Interviewer: What surface does this nanobody cover on its target, a toxin-antitoxin system protein from Neisseria?

Designer: A patch made of one face of the N-terminal helix, some strand residues and the nearby loops, mixing charged and oily side chains. All structures and binding outcomes here are computed, not measured.

Interviewer: The target sequence is: MTHNSKQAERQRRYEKRIATIQASKYGLMNNSKWAKIFRLITEYTGVVEARAKILGDEYLYSMKLEIYADTLSSSESYSTNLRGYTADGMAGPLKLAEIEYIIVTLPPNIDHETLLLIIHQSGQYEIEIQADTLIVYGWK

The starting nanobody is: EVQLVESGGGLVQTGDSLRLSCAASGSTDGINIMAWFRQAPGKQRELVARVVDPRPDYYADFAKVRFTISRDTAKQTVYLQMSSLRPEDTAVYYCAVDANLVDYWGQGTQVTVSS

Co-folded model of the target and the binder:
């Protein structure tokens, strides 16, 4: 059994596990809403990184508040198979559909009421702020 | 505190293979993510591959076929087996880890692939 075939089996098992968890929860986001709220947060607060909780995983992954570029014709990249992912961070791109929630640490100069107003004017989001932490939910 | 030491770089010809190693030492109990990045002159540093339990290993598209990441948890060492090397793989390769939500980086090892 080759290393590549072991990886393919791990990927299939992982995907099956995630789908089972998703079936037991309520989805709150799509890729477009994630892209929009990442932009709103970065433009208003200047924060460019967050922590992500992924379905089925207890670790809080460092992530960029940026989606992966999906048009990378000759330069390498890649492509449409990264559509719906965050940009590369230490953990690699994270699939937006697997994000249970993100945690954004806000700078002390950010007015929480104004930030919430800006976010809710742009769409329907399940969010909360605790102290200096903004939480945006993808699944509940 | 985590210390990272890369080794295995060097000058090779197109088509050759190299195996990079990165040994982690110090307070290694909290290591969760181990990764390889690379940076060619004048370019941004880019992720090559990473391992993190329980997720499947991740590879950048340029690496999926030709490179294999693996780790030896007893030695807290991560490897990058590179095959079918091409001149565009020329870069400084960095080991990186996330331990207790803190990022640590090695000094880098040069890989140069000549035509």
């Amino acid at each position: 059994m080759t290393h590549n075939s072991k990886q393919a089996e791990r990927q299939r098992r992982y995907e099956k596990r995630i789908a089972t968890i998703q079936a037991s929860k309520y989805g709150l986001m799509n890729n477009s809403k994630w892209a929009k709220i990442f932009r709103l947060i970065t433009e208003y607060t200047g924060v460019v990184e967050a922590r992500a909780k992924i379905l089925g995983d207890e670790y809080l992954y460092s992530m960029k508040l940026e989606i992966y570029a999906d048009t990378l014709s000759s330069s390498e990249s890649y492509s449409t198979n990264l559509r719906g992912y965050t940009a590369d961070g230490m953990a690699g791109p994270l699939k937006l559909a697997e994000i249970e929630y993100i945690i954004v640490t806000l700078p002390p100069n950010i007015d929480h009421e104004t930030l919430l107003l800006i976010i809710h004017q742009s769409g329907q989001y399940e969010i909360e702020i605790q102290a200096d932490t903004l939480i945006v939910y993808g699944w509940k | 505190e985590v210390q990272l030491v890369e080794s295995g770089g060097g000058l090779v010809q197109t088509g050759d293979s190299l195996r990079l190693s990165c040994a982690a030492s110090g307070s290694t109990d909290g290591i969760n993510i181990m990764a390889w990045f690379r940076q060619a002159p004048g370019k941004q540093r880019e992720l090559v591959a990473r391992v993190v339990d329980p997720r499947p290993d991740y590879y950048a598209d340029f690496a999926k076929v030709r490179f294999t990441i693996s780790r030896d948890t007893a030695k807290q060492t991560v490897y990058l087996q590179m095959s079918s090397l091409r001149p565009e793989d020329t870069a400084v390769y960095y080991c990186a880890v996330d331990a207790n939500l803190v990022d640590y980086w090695g000094q880098g090892t040069q890989v140069t692939v000549s035509s």

Numbering runs sequentially along each chain, not by an antibody scheme. Each variant is compared with the reference, the best design so far. What is the expected effect of R55S with D57E?

Designer: They are expected to diminish binding. These CDR2 replacements remove a positive charge and lengthen an acid. Neither the start nor the variant has a reliable placement on the target, so contacts cannot say why.

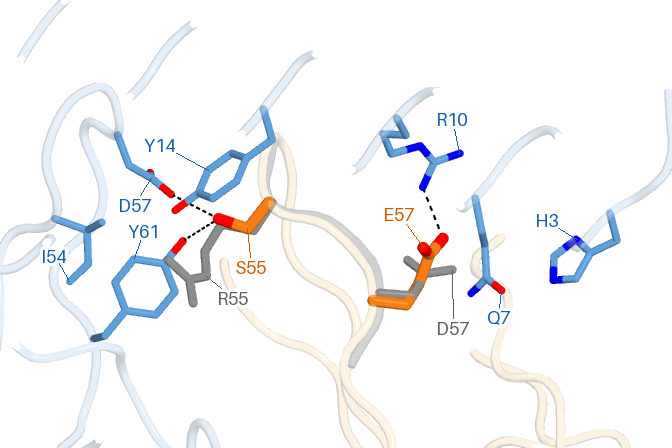
R55S and D57E near target Q7, R10 and Y14, with old side chains gray, new ones orange and target residues blue. These views use one predicted model apiece and draw its polar contacts as dashes; a bond that most other predictions lack is treated as absent in the text.

Interviewer: Good or bad for binding: A35S in CDR1, with V52T and P56V in CDR2?

Designer: Bad, by prediction. The variant adds hydroxyls and gives up a rigid proline, but its position is too uncertain to interpret.

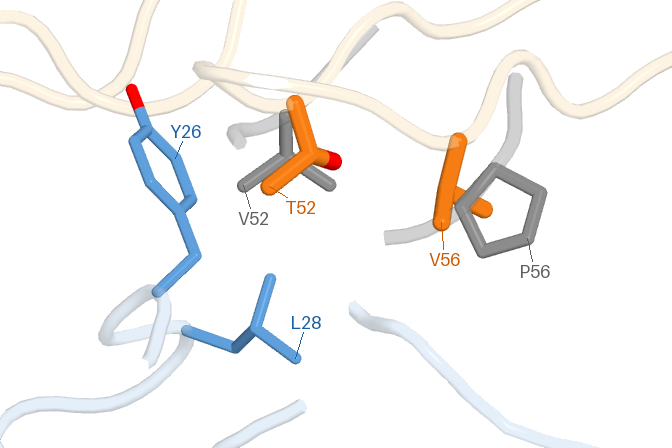
P56V and V52T near target Y26 and L28, with the old binder laid onto the new pose.

Interviewer: What is the net effect of P56L and Y58K?

Designer: A predicted net loss. CDR2 trades its proline for leucine and an aromatic ring for a charge, again with no trustworthy contacts to explain the result.

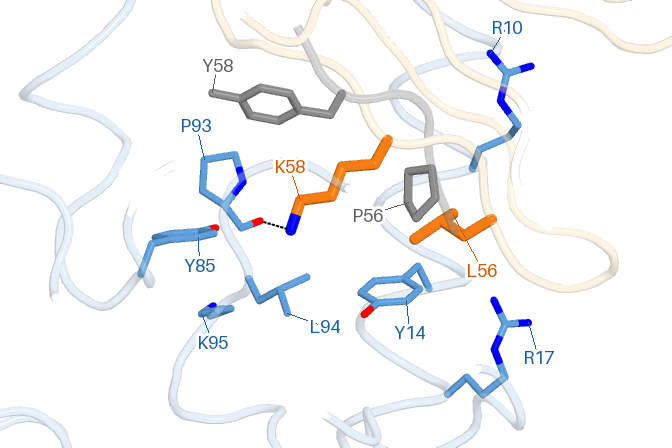
P56L and Y58K near target R10, Y14 and P93.

Interviewer: With A35M, D53F and P56V, does the nanobody hold on as well?

Designer: No, it is modelled to hold on less well. CDR1 and CDR2 become greasier without settling on the target. Each variant lacking binder P56 loses, though other replacements always accompany it. The start remains the reference.

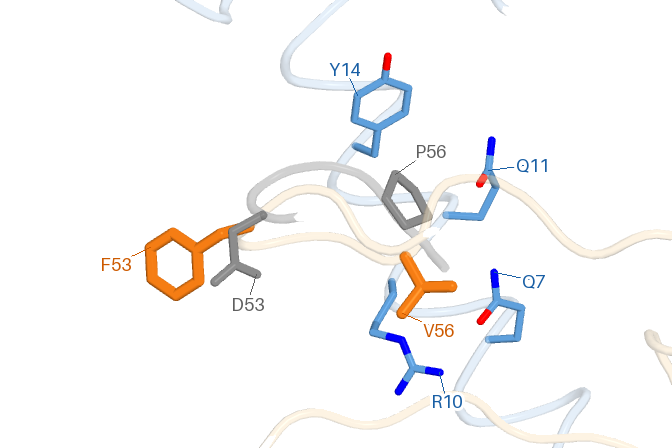
P56V and D53F near target Q7, R10, Q11 and Y14.

Interviewer: How do V102R and D103E in CDR3 alter recognition?

Designer: Predicted recognition improves, and a credible pose appears. Binder E103 hydrogen-bonds to target S62 and rests against M90, while binder R102 only grazes target R51. Glutamate's longer reach may help, but neither replacement is tested alone. Both carry forward.

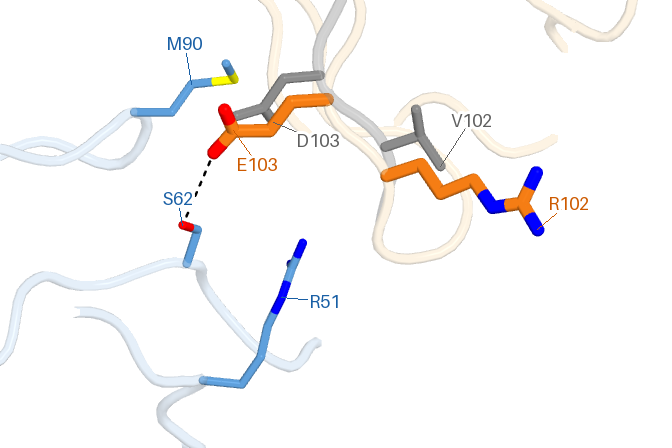
D103E and V102R near target R51, S62 and M90.

Interviewer: Would G30F and N32G in CDR1, plus R55M, bind less well?

Designer: No, they are predicted to bind better. Binder R55 hydrogen-bonds to target Y14 and leans on Y61. Methionine gives up that bond, keeps the backbone bond to target R10, and nestles against Y14, I54, Y61 and L94, an oily cluster that plausibly suits it.

Binder F30 adds a faint touch on target Y59, while G32 trades asparagine's packing there for light contact with Y59 and Y61. Binder D98 also gains a backbone hydrogen bond to target Y59. This becomes the reference.

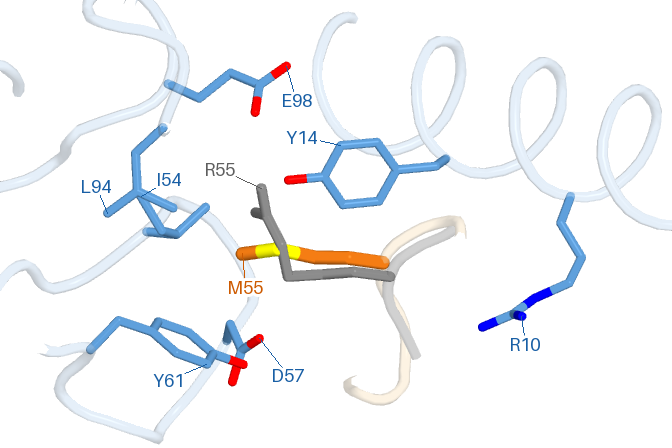
R55M near target R10, Y14, I54, Y61 and L94.

Interviewer: What is expected of G32A, M55R and L101G?

Designer: Greatly diminished predicted binding, with no dependable pose. Methionine's oily contacts go, as does CDR3's L101, which lies against target Y59 and L60 and makes backbone hydrogen bonds to R51 and Y59. Glycine could make those bonds, but lacks a side chain and may loosen the loop. Alanine's share is unclear.

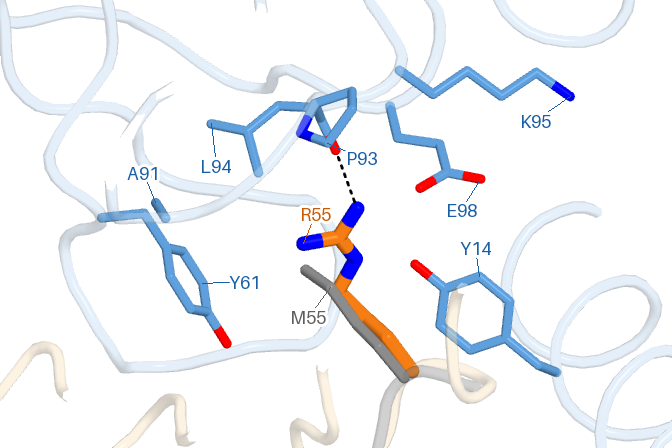
M55R near target Y14, Y61 and L94.

Interviewer: Are P54E and R102T good or bad?

Designer: Very bad in the model, which can no longer place the binder reliably. CDR2's P54 only skims target R10, Y14, R17, D57 and Y61, and binder R102 skims target R51. Such light contacts explain little; perhaps proline holds the loop's shape.

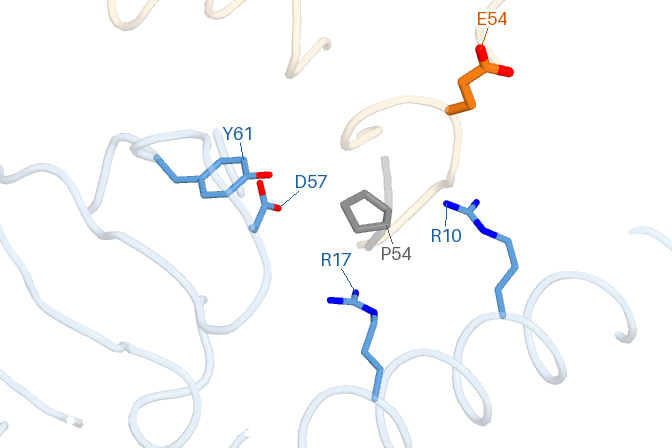
P54E near target R10, R17, D57 and Y61, with the variant laid onto the earlier pose.

Interviewer: What is the net effect of I33W, P56A and V97I?

Designer: A large predicted loss, and the pose becomes uncertain. CDR1's I33 fits against target Y61, M90 and A91, where tryptophan may be too bulky. Alanine offers less surface than binder P56 lays on target Q11 and Y14. CDR3's V97 only brushes target M90.

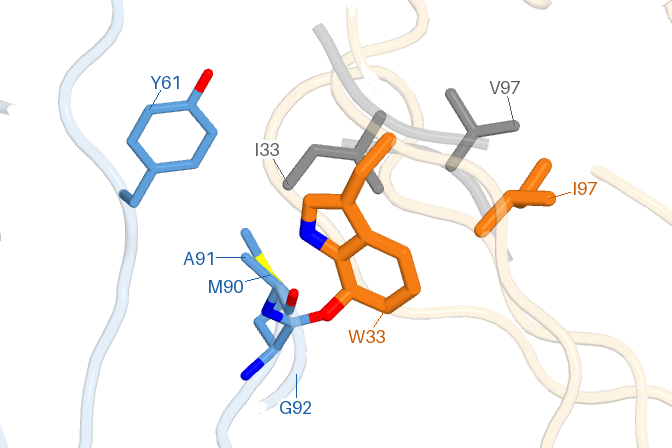
I33W and V97I near target Y61, M90 and A91.

Interviewer: Does it hold on as well with V52Y, D53Y and P54D?

Designer: No, far less well by prediction, with no settled placement. Binder V52 sits against target Y61, and binder D53 forms a salt bridge with target R10. Tyrosines could crowd the former contact and cannot supply the latter's charge. The neighbouring proline is lost too.

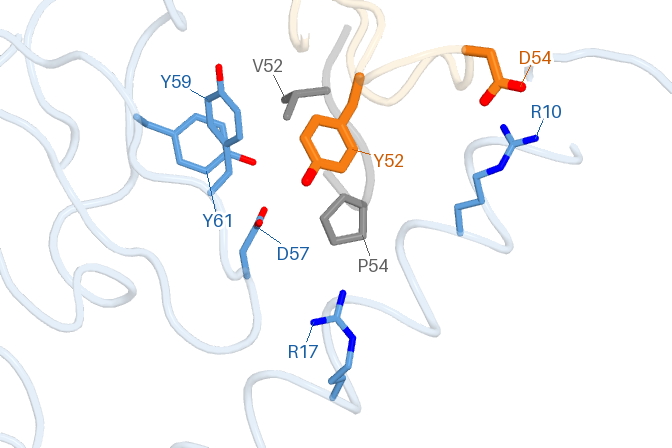
V52Y and P54D near target R10, D57 and Y61.

Interviewer: How do F30Y, G32K and V52N alter recognition?

Designer: Predicted recognition worsens sharply, despite new contacts. Binder Y30 and K32 press on target Y59 where their predecessors only brush it, K32 also presses on Y61, and N52 replaces valine's packing on target Y61 with a hydrogen bond.

But the pose shifts. Binder L47 and E103 gain contacts with target D88 and S62, while binder D53 and M55 lose their bonds to target R10, and M55 leaves Y14. The gains apparently cannot repay that weakened grip on the helix.

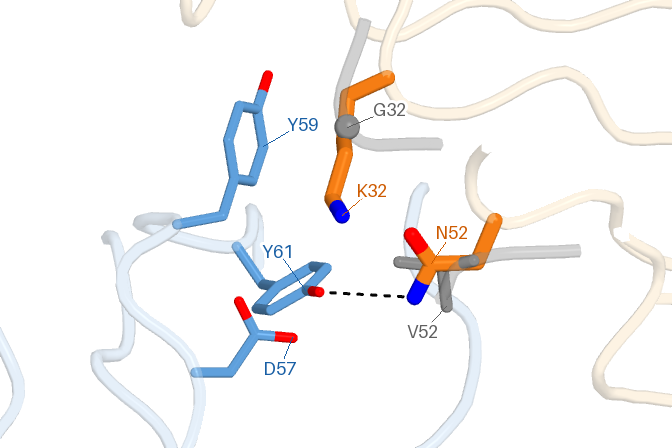
G32K and V52N near target D57, Y59 and Y61.

Interviewer: Would F30N, G32S and M55R bind less well?

Designer: Yes, far less well in the prediction, with no reliable pose. Light CDR1 contacts with the target's tyrosines go, along with methionine's packing. Both variants restoring binder R55 fare badly, but both also replace G32, so the causes stay entangled.

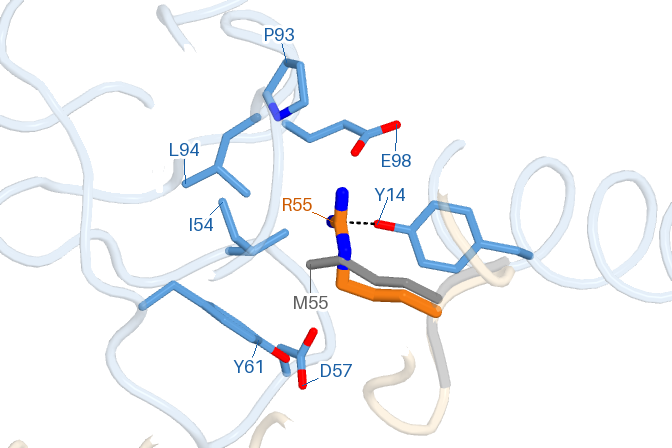
M55R near target Y14, I54, Y61 and L94.

Interviewer: What is the expected effect of D29S, I33P and N100D?

Designer: They are expected to enhance binding. Binder P33 keeps isoleucine's contacts with target Y61 and A91 and exchanges M90 for Y59. Its compact ring may suit those tyrosines and steady CDR1. Binder position 29 still makes no lasting contact, and CDR3's position 100 still grazes target Y59.

Elsewhere, framework D61 gains a hydrogen bond to target T80's backbone, and binder E103 settles against target S62. Credit cannot be divided, and all three replacements enter the reference.

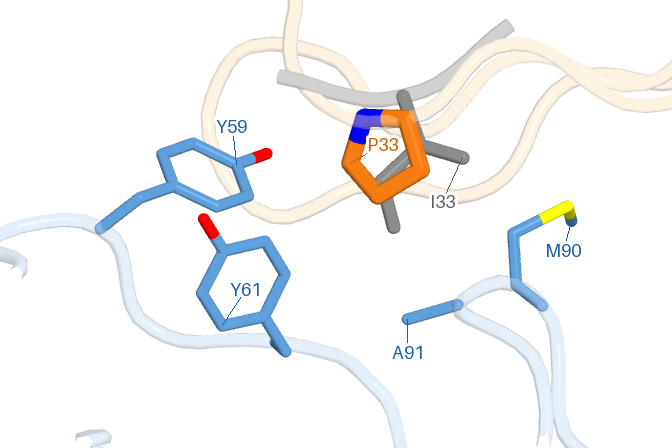
I33P near target Y59, Y61, M90 and A91.

Interviewer: Good or bad: M55Y, Y58V and E103L?

Designer: Very bad for predicted binding, and the placement becomes doubtful. Tyrosine may fit less easily than flexible methionine against target Y14 and Y61, and valine lacks the ring that binder Y58 lays on target P93. Leucine removes binder E103's like-charge approach to target E49, but also its hydrogen bond to S62.

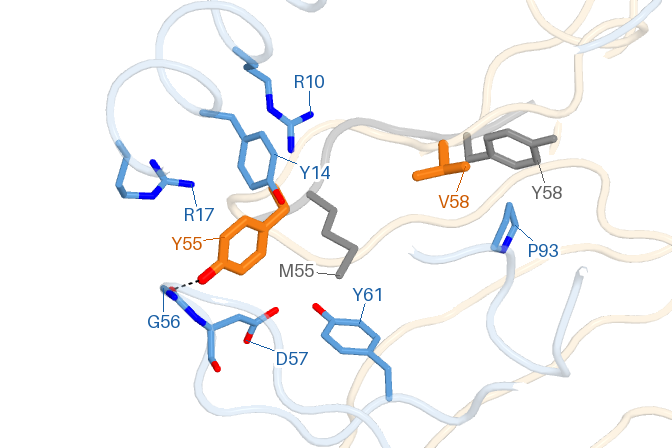
M55Y and Y58V near target Y14, Y61 and P93.

Interviewer: What is the net effect of R50G, R102S and E103D?

Designer: A large computed loss. CDR2's R50 rests on target A91 and hydrogen-bonds to its backbone; glycine does neither. Binder D103 keeps target M90 but loses S62, perhaps being too short, while S102 grazes target R51 as arginine does. Framework D61 and K64 lose their bonds to target T80, and new contacts with target H3, D57 and Y61 do not compensate.

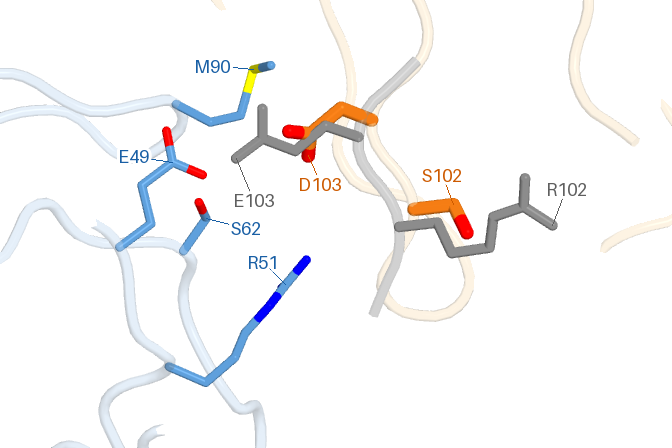
E103D and R102S near target E49, R51, S62 and M90.

Interviewer: Does it still hold on as well with V97G, D100E and L101I?

Designer: No, it is modelled to hold on far less well. Binder positions 97 and 100 remain peripheral, with E100 also brushing target R51. Isoleucine, however, loses all of leucine's packing on target R51, Y59 and L60, and its backbone bonds. Branching next to the backbone may spoil the fit. The framework bonds to target T80 vanish too.

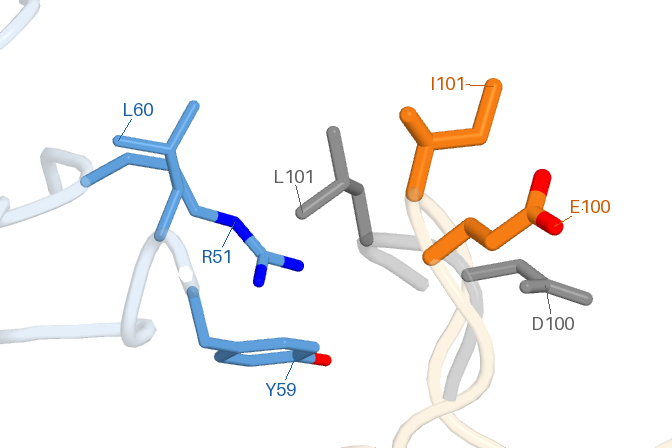
L101I and D100E near target R51, Y59 and L60.

Interviewer: How do G32Q and A96R alter recognition?

Designer: Predicted recognition worsens greatly, leaving no credible pose. CDR3's small A96 sits against target M90, probably without room for a long, charged arginine. Glutamine replaces a glycine that only skims target Y59, and could disturb CDR1's shape.

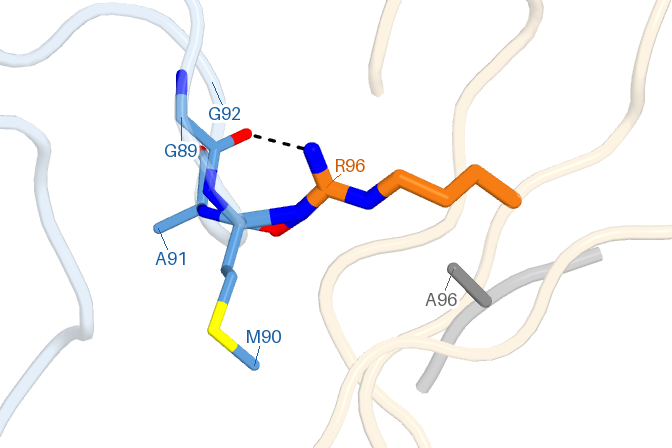
A96R near target G89, M90 and A91.

Interviewer: Which design comes out best?

Designer: The one combining D29S, G30F, N32G, I33P, R55M, N100D, V102R and D103E. It has a confidently modelled interface and is predicted to bind far better than the start: EVQLVESGGGLVQTGDSLRLSCAASGSTSFIGPMAWFRQAPGKQRELVARVVDPMPDYYADFAKVRFTISRDTAKQTVYLQMSSLRPEDTAVYYCAVDADLREYWGQGTQVTVSS

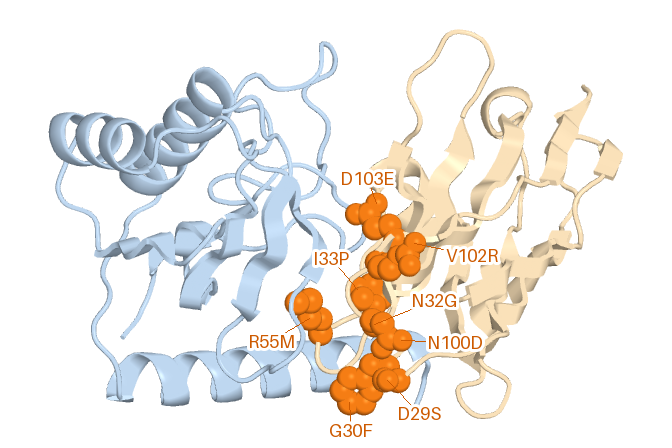
The final complex, with the target pale blue, the binder pale orange and side chains differing from the start as orange spheres.

Interviewer: So what does this target want from a binder?

Designer: The predictions favor close packing around its Y59, Y61 and M90. Binder F30, P33, V52 and M55 cover the tyrosines, while F37, a small A96 and W105 surround the methionine. At the helix, they favor acids at binder 53 and 57 to pair with target R10, with M55 and P56 against target Y14.

In CDR3, they favor binder D98 pairing with target R51, leucine at 101 along target Y59 and L60, and glutamate at 103 reaching target S62. Binder R50 and Y58 hold target A91 and P93, and framework D61 and K64 bond to target T80.

They disfavor bulk at binder 33, 52 and 96, arginine or tyrosine at 55, and replacing G32, the CDR2 prolines or L101. Those cautions are inferences, since every variant changes several residues together.